Side-chain changes in a nanobody directed at a DUF6522 family protein

Exposed strand backbone needs hydrogen-bonding partners, while the nonpolar side chains beside it need cover from water. The site considered here, on a DUF6522 family protein from Roseobacteraceae, posed both problems across a surface of strands and adjoining helix. All structures and outcomes were computed rather than measured, with each effect judged by comparing predicted interfaces.

The target sequence, possibly one domain of the protein, was: MKLSLANGQVTVDGADLAPLLAMEPDGLRRKMRDGDVRILSETGEGDDAGRQRVTFWTKQWRVRLTCDAEGVVVKQSRARIGP

The starting nanobody (VHH) was: EVQLQASGGGLVQAGGSLRLSCAASGRTDNIYEMAWFRQAPGKEREFVTAIFWSTGKTSYTDSVKGRFTISRDNAKNTVYLEMNSLKPEDTAVYYCATTAASFRGGFIVFPRNDYWGQGTQVTVSS

The two are predicted to dock like this:
């Protein structure tokens, strides 16, 4: 999986993210519109300089992606946090 | 491009109340969520509460549920945090934060960093 980091923004393909949150891309669009997806975006400091970490939450899942300066995902975690 | 101004912190006795405000200015047309976080000395910054901008839907961490209320004034691009029944464990620097996210053409787009205000100190004495 690869993210875009161009122009000071992170771009994530909904087709790549949605399965990780146990849903379809159209379902992800609706959940975001309805306020059911939280997003946290962090840049790395010190030893992690150049890396980007992004976290997505739904009621059931937390997905965390860490990518390098080119947007290549180097670490991915997925945890169930609700029923 | 979003600037956040947090205010309203202070010193109160346990059982007391405070109201924090966070006003957003600048490029505010893509606000997705506004949230409060807190950081006690020697601890990691932790999520407290959030409100989704388009729907007004709220969420709270368990330790503040029933005591804290987040609300918004969309005309002023401002959120408020009403804190009641305060406990010494609520002592922290409180930060407001916002995310400007959109879903466009099958893609989710958001800034590399969320926008953060300066902290405001809340101290609850026993």
């Amino acid at each position: 999986m690869k993210l875009s980091l161009a122009n000071g923004q992170v771009t994530v393909d909904g087709a790549d993210l949605a399965p990780l949150l146990a849903m379809e891309p159209d379902g992800l669009r609706r959940k975001m519109r309805d306020g059911d997806v939280r997003i946290l975006s962090e840049t790395g400091e010190g030893d992690d300089a150049g890396r980007q970490r992004v976290t997505f939450w739904t009621k059931q899942w937390r997905v965390r992606l860490t990518c390098d300066a080119e947007g290549v995902v180097v670490k991915q975690s997925r945890a169930r946090i609700g029923p | 491009e979003v600037q956040l101004q947090a205010s309203g912190g202070g010193l109160v006795q346990a059982g007391g109340s405070l109201r924090l405000s966070c006003a957003a200015s600048g490029r505010t047309d893509n606000i997705y969520e506004m949230a409060w976080f807190r950081q006690a000395p020697g601890k990691e910054r932790e999520f407290v509460t959030a409100i989704f901008w388009s729907t007004g839907k709220t969420s709270y961490t368990d330790s503040v549920k029933g005591r804290f209320t987040i609300s918004r004034d969309n005309a002023k691009n401002t959120v408020y945090l009403e804190m009641n029944s305060l406990k010494p464990e609520d002592t922290a620097v409180y930060y407001c934060a916002t995310t400007a996210a959109s879903f466009r053409g099958g893609f989710i787009v958001f800034p590399r960093n969320d926008y953060w205000g300066q902290g405001t100190q809340v101290t609850v004495s026993s």

Numbering is sequential along each chain and follows no antibody scheme. In the starting model, the binder's CDR3 formed backbone hydrogen bonds with target Gly8, Val10, Val12, Gly14 and Ser41, while CDR1 and CDR2 met the target between Met32 and Ile39. Each design was made from, and compared with, the best so far, called the incumbent.

Changing threonine 99 to aspartate in CDR3 was predicted to be very harmful. Both side chains only grazed target Ile39, and binder Arg112 lost its packing against target Gln52. These small differences did not explain so large an effect, although a charge beside a nonpolar residue may have been costly. The starting design remained the incumbent.

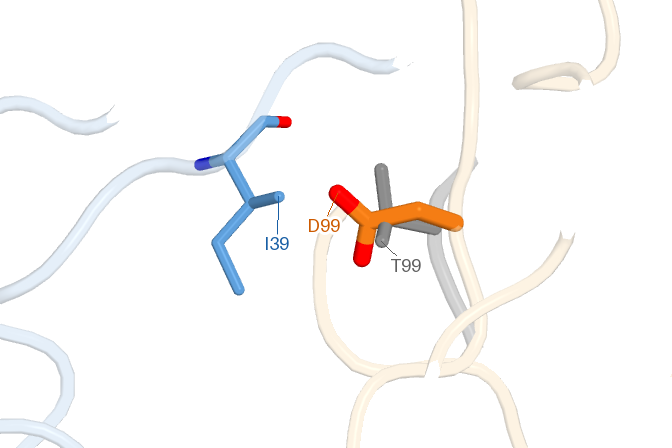
Threonine 99 to aspartate is shown near target Ile39, with the old side chain gray, the new one orange and the target blue. Each close-up shows one of several predicted models, with close polar atoms joined by dashes; the description keeps to bonds found in a majority of the models.

Arginine 112 to lysine, also in CDR3, was predicted to be harmless but brought no gain and was not kept. Lysine preserved the charge, the backbone hydrogen bonds and the packing against target Gly8, Gln9, Val10 and Gln52. Arginine's side-chain hydrogen bond to Gln52 disappeared, apparently at little cost.

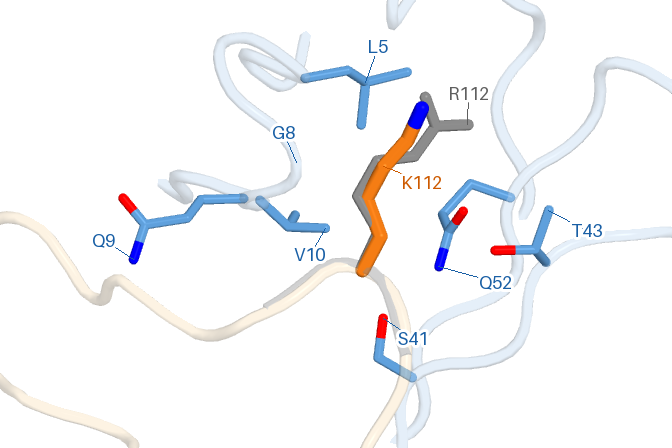
Arginine 112 to lysine is shown with target Gly8, Gln9, Val10 and Gln52.

Combining tyrosine 32 to phenylalanine, phenylalanine 52 to leucine, phenylalanine 103 to valine and phenylalanine 110 to tyrosine gave a large predicted loss. The original rings, spread over all three CDRs, had covered target residues including Met32, Val37, Ile39 and Phe56. The variant could not be placed reliably on the target, no single change could be blamed, and all were discarded.

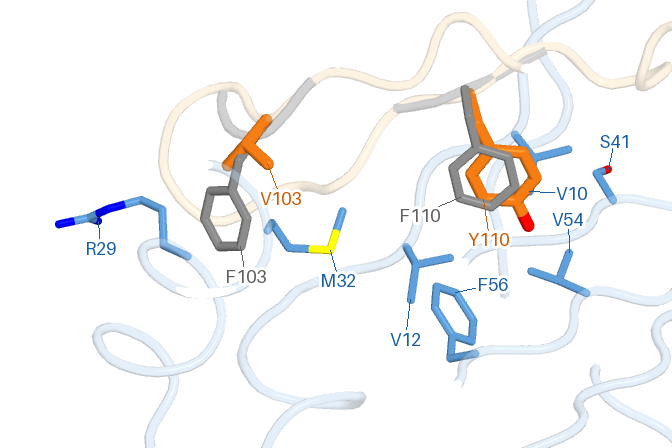
Phenylalanine 110 to tyrosine and phenylalanine 103 to valine are shown with target Val10, Arg29, Met32 and Phe56.

Isoleucine 108 to tyrosine in CDR3 produced a better predicted binder, which became the incumbent. Tyrosine kept the backbone hydrogen bond to target Val12 and the packing against Leu28 and Met32, while also reaching Gly14 and hydrogen-bonding to the Arg29 backbone. A longer ring with a polar tip seemed to suit this helical patch, even though binder Phe103 lost contact with target Leu28 and Met32.

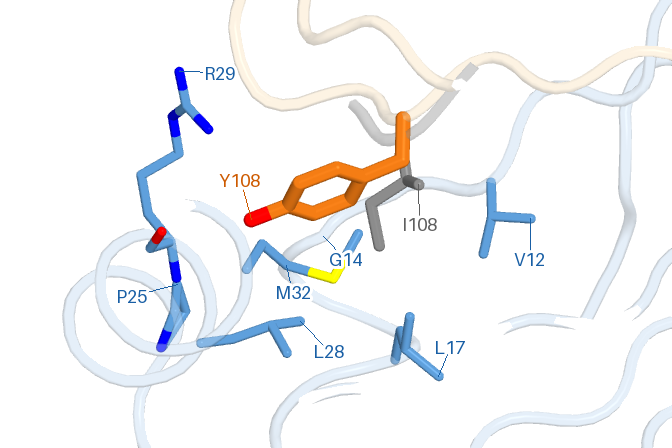
Isoleucine 108 to tyrosine is shown with target Val12, Gly14, Leu28, Arg29 and Met32.

Phenylalanine 52 to threonine in CDR2, together with phenylalanine 107 to leucine in CDR3, was predicted to be harmful, and neither was kept. Threonine hydrogen-bonded to the backbone of target Gly35 but touched only that residue, where the ring had spanned Arg33 to Gly35. Leucine retained the contacts with target Thr11 and Asp13. This pointed toward position 52 without isolating it.

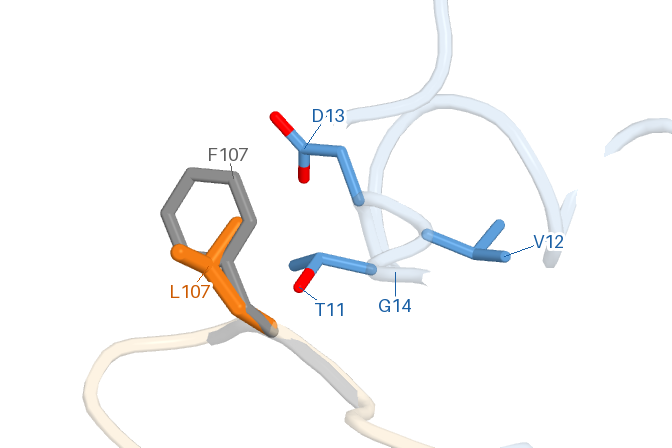
Phenylalanine 107 to leucine is shown with target Thr11 and Asp13.

Glutamate 33 to alanine in CDR1 and phenylalanine 110 to leucine in CDR3 together yielded a predicted gain, and both were carried forward. Alanine gave up a salt bridge with target Arg38. Leucine kept the backbone bond to target Val10 and lay against Val10 and Ile39, whereas the ring had met Ile39, Val54 and Phe56. The contacts did not readily explain the gain, and neither change could be credited alone.

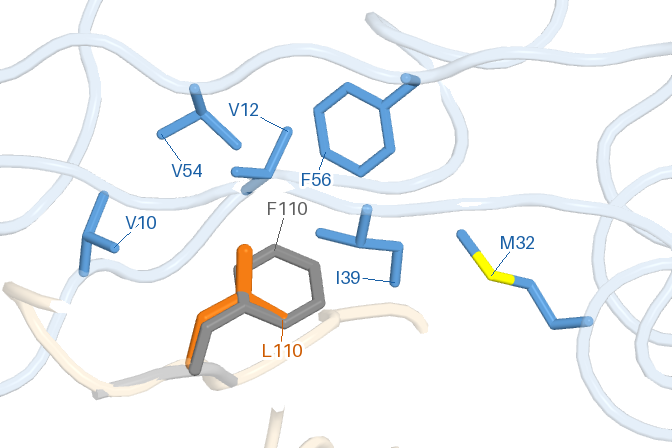
Phenylalanine 110 to leucine is shown with target Val10, Ile39, Val54 and Phe56.

Threonine 99 to aspartate, made on this new incumbent, caused a large predicted loss and was rejected. Threonine by now rested against target Ile39 and hydrogen-bonded to its backbone, whereas the variant had no dependable binding arrangement. A carboxylate there may have lost water without adequate compensation.

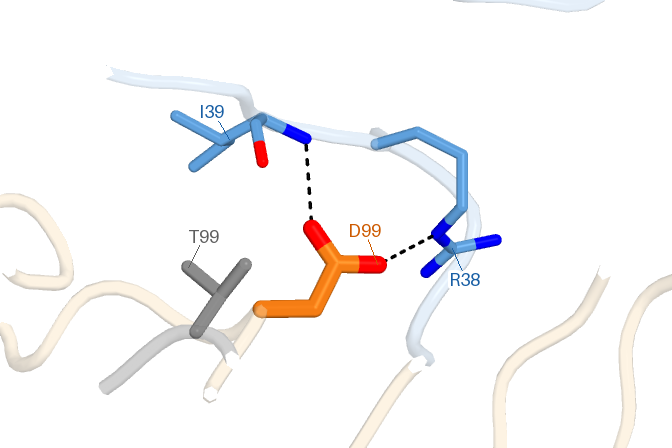
Threonine 99 to aspartate is shown with target Arg38 and Ile39.

With phenylalanine 52 to isoleucine alone, the design was a much poorer predicted binder, so phenylalanine stayed. The ring had covered target Gly35, Val37 and Arg38, but isoleucine reached only Gly35. Nonpolar character alone thus appeared insufficient, and the breadth of the aromatic face probably mattered.

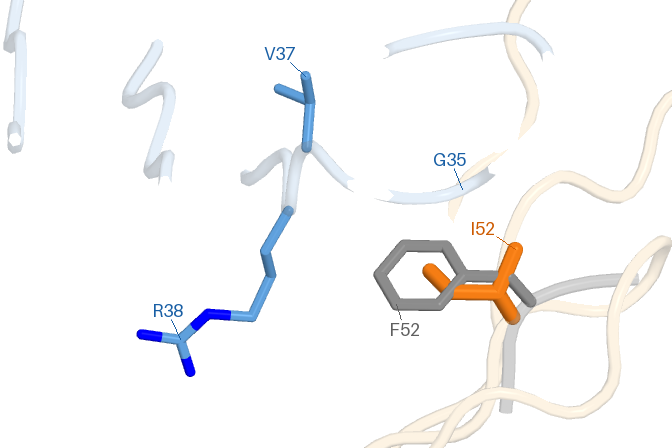
Phenylalanine 52 to isoleucine is shown with target Gly35, Val37 and Arg38.

Phenylalanine 103 to tyrosine in CDR3 was predicted to be neutral, and the incumbent stood. Either ring leaned on target Arg29, and the added hydroxyl found no hydrogen-bonding partner on the target.

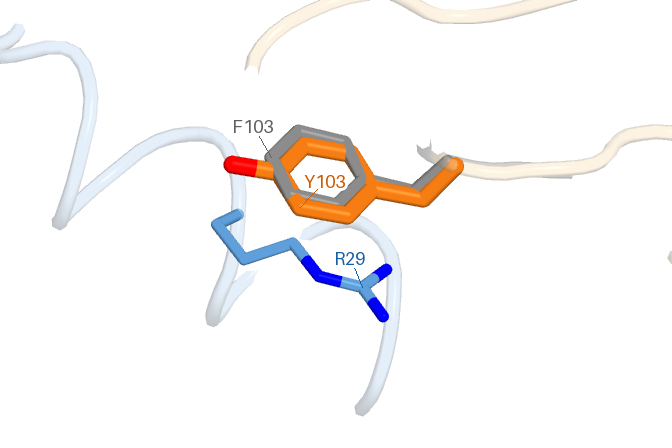
Phenylalanine 103 to tyrosine is shown beside target Arg29.

Alanine 33 to glutamine, alanine 101 to methionine, phenylalanine 103 to tyrosine and phenylalanine 107 to aspartate were jointly predicted to be helpful, and all entered the incumbent. Glutamine packed against target Arg38 and hydrogen-bonded to the Ile39 backbone, where alanine had made no lasting contact. Methionine reached target Met32 from a CDR3 position that had only brushed Ile39. Tyrosine stayed on target Arg29, and aspartate kept contact with Thr11 but brought a like charge near Asp13. The new contacts at binder positions 33 and 101 plausibly outweighed that repulsion, although neither change was tested alone.

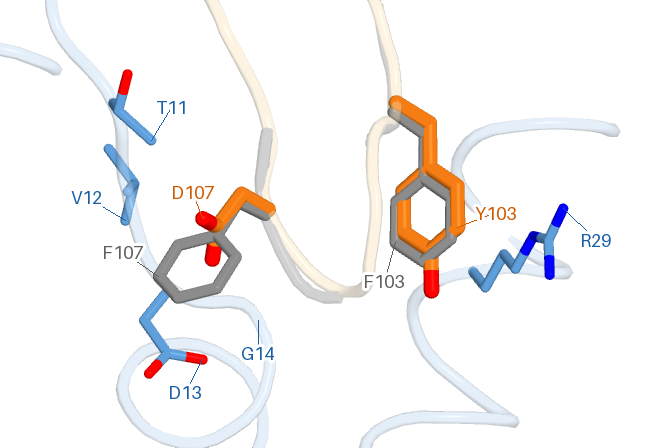
Phenylalanine 107 to aspartate and phenylalanine 103 to tyrosine are shown with target Thr11, Asp13 and Arg29.

Valine 109 to glutamine with arginine 112 to leucine, both in CDR3, left predicted binding about the same, and the pair was not adopted. Glutamine touched target Thr11 but no longer Gln9. Leucine preserved the backbone bonds to target Gly8, Ser41, Glu42 and Gln52, suggesting that a positive charge was unnecessary there.

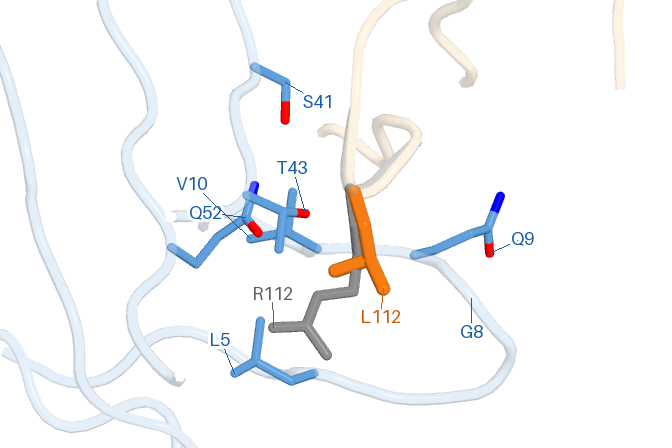
Arginine 112 to leucine is shown with target Gly8, Ser41 and Gln52.

Phenylalanine 52 to asparagine, tyrosine 103 to phenylalanine, tyrosine 108 to isoleucine and leucine 110 to phenylalanine made a poorer predicted binder, which was set aside. Asparagine lost the contacts with target Val37 and Arg38, and isoleucine those with Gly14, Leu28 and Arg29. Both restored phenylalanines touched more of the target, yet this did not rescue the design. The loss agreed with earlier results at binder positions 52 and 108 but could not be apportioned.

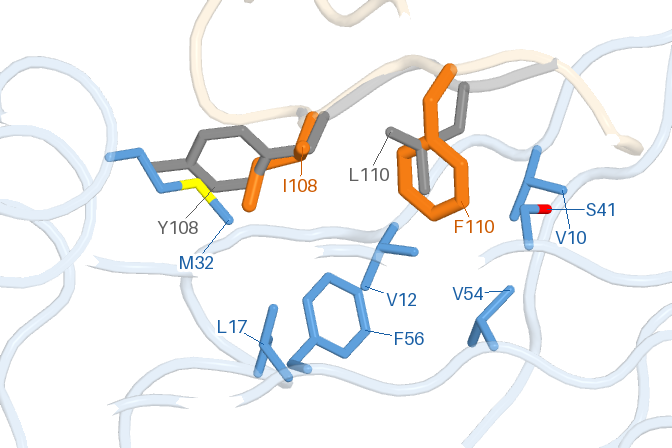
Leucine 110 to phenylalanine and tyrosine 108 to isoleucine are shown with target Val10, Val12, Met32 and Phe56.

Threonine 99 to aspartate, tyrosine 108 to isoleucine, leucine 110 to alanine and aspartate 114 to alanine, all in CDR3, were together predicted to be harmful and were dropped. Backbone pairing survived, but position 110 stopped packing against target Val10 and Ile39, position 114 stopped packing against Leu40 and Ser41, and position 108 lost its bond to Arg29. Binder Asp99 here hydrogen-bonded to target Ser41, which may explain why the loss was milder than with that change alone.

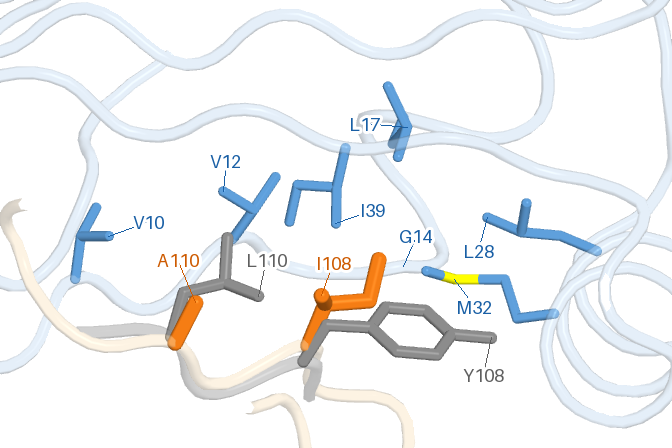
Tyrosine 108 to isoleucine and leucine 110 to alanine are shown with target Val10, Val12, Met32 and Ile39.

Leucine 110 to glycine with arginine 112 to histidine brought a large predicted loss, leaving the incumbent in place. The old residues had paired with the target backbone at Val10, Gly8 and Glu42, but no trustworthy complex emerged for the variant. Glycine removed a nonpolar side chain and may have loosened the loop, though a contribution from histidine could not be excluded.

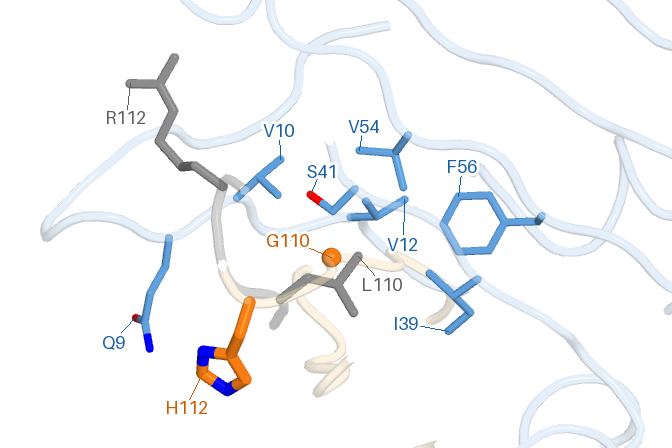
Arginine 112 to histidine and leucine 110 to glycine are overlaid on the earlier design's pose, near target Val10, Ile39 and Ser41.

Aspartate 114 to methionine was predicted to be harmless, without earning a place in the incumbent. Methionine kept the packing against target Leu40 and the backbone pairing with Ser41. Aspartate's additional contacts with Ser41 therefore seemed dispensable.

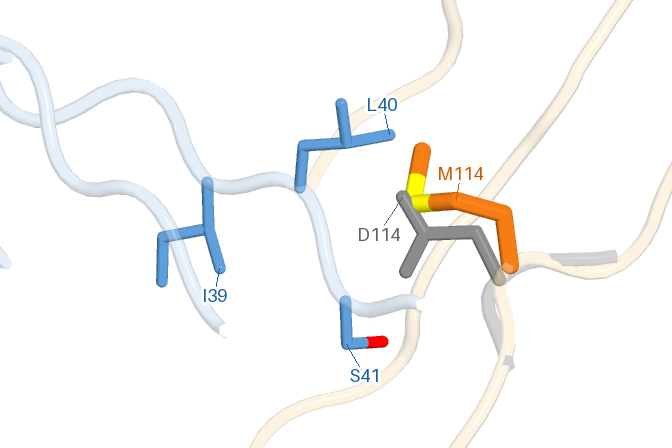
Aspartate 114 to methionine is shown with target Ile39, Leu40 and Ser41.

Arginine 112 to aspartate gave neither a predicted gain nor a loss, and arginine was retained. Packing shrank to target Gly8 and the bond to Glu42 vanished, but backbone bonds to Gly8, Ser41 and Gln52 persisted. Tolerance of a reversed charge suggested that this position worked mainly through its backbone.

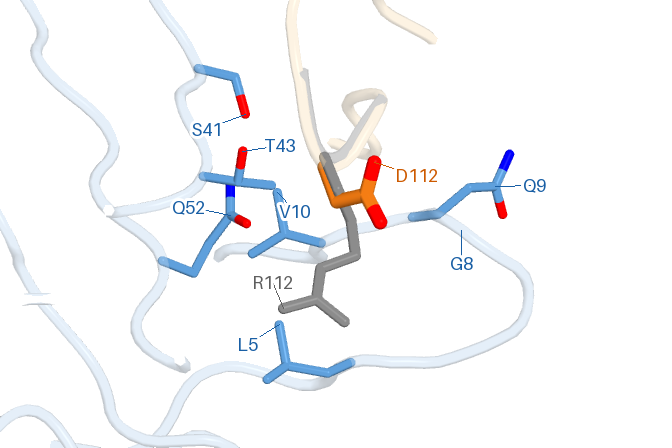
Arginine 112 to aspartate is shown with target Gly8, Ser41 and Gln52.

Serine 59 to tyrosine in CDR2 made little predicted difference and was not carried forward. Serine had no stable contact with the target, and even the larger ring only skimmed target Gly35 and Asp36, consistent with a position on the rim of the interface.

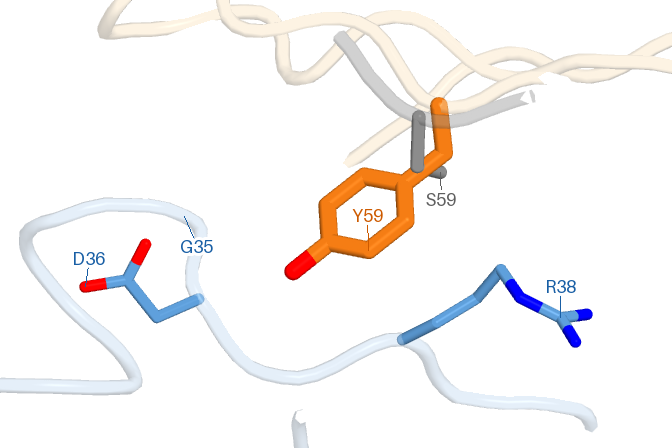
Serine 59 to tyrosine is shown with target Gly35, Asp36 and Arg38.

With arginine 112 to glutamine, the design was a comparable predicted binder and did not displace the incumbent. Glutamine reproduced arginine's hydrogen bonds, including the side-chain bond to target Gln52, and gave up only the packing against Thr43.

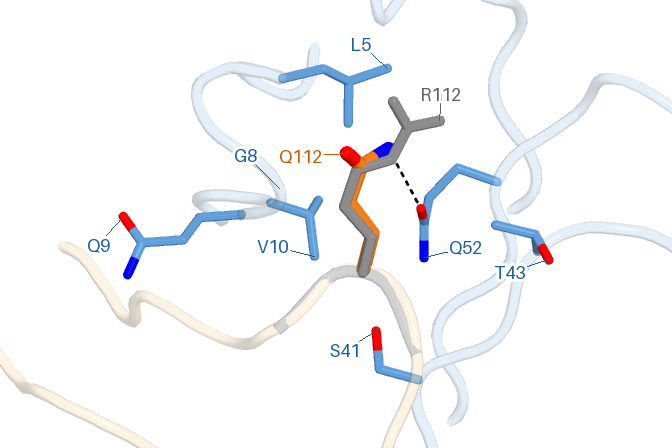
Arginine 112 to glutamine is shown with target Gly8, Thr43 and Gln52.

Valine 109 to alanine was predicted to be harmless but no improvement, so valine stayed. Packing against target Gln9 and Thr11 dwindled to a light touch, and binder Asn113 lost contacts with target Glu42 and Thr43. These interactions apparently contributed little.

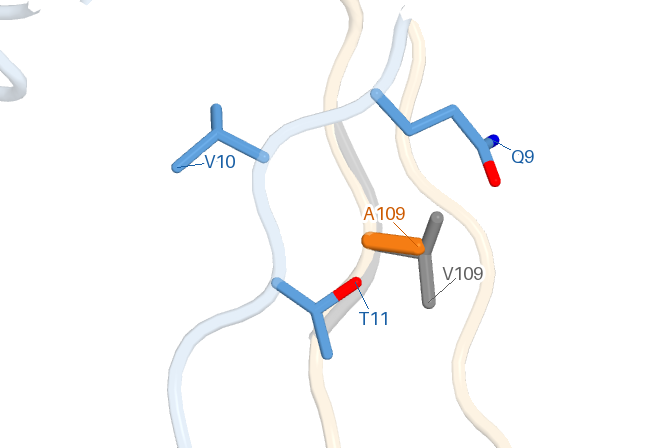
Valine 109 to alanine is shown with target Gln9, Val10 and Thr11.

The best design overall carried glutamate 33 to glutamine, alanine 101 to methionine, phenylalanine 103 to tyrosine, phenylalanine 107 to aspartate, isoleucine 108 to tyrosine and phenylalanine 110 to leucine. It was a far better predicted binder than the starting nanobody, with a confidently modelled interface.

Its sequence was: EVQLQASGGGLVQAGGSLRLSCAASGRTDNIYQMAWFRQAPGKEREFVTAIFWSTGKTSYTDSVKGRFTISRDNAKNTVYLEMNSLKPEDTAVYYCATTAMSYRGGDYVLPRNDYWGQGTQVTVSS

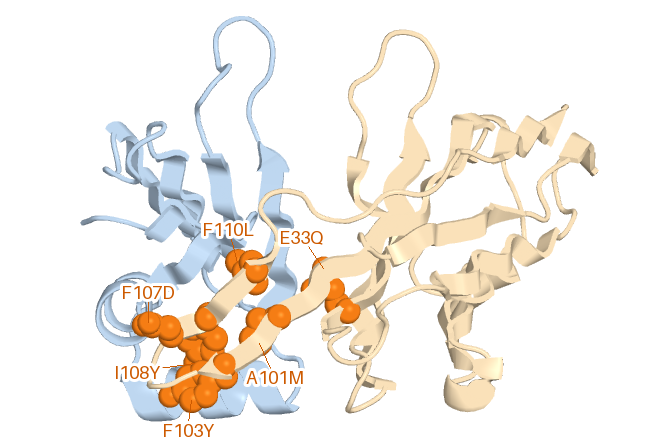
The whole final complex is shown with the target pale blue, the binder pale orange and the side chains that differ from the start as orange spheres.

Taken together, the predictions favored a CDR3 that paired its backbone with the target along Gly8 to Gly14 and around Ser41, while covering the neighboring nonpolar surface. On the binder, they favored phenylalanine at 52 across target Gly35, Val37 and Arg38, uncharged threonine at 99 beside target Ile39, and tyrosine at 108 against the helix bearing target Leu28, Arg29 and Met32. A nonpolar side chain such as leucine at binder position 110, glutamine at 33 and methionine at 101 were also supported, though only in combinations. Binder positions 59, 109, 112 and 114 tolerated the single changes tried, and 103 accepted phenylalanine or tyrosine. The predictions argued against aspartate at 99, against removing the ring at 52 and, less directly, against shrinking 110 to alanine or glycine.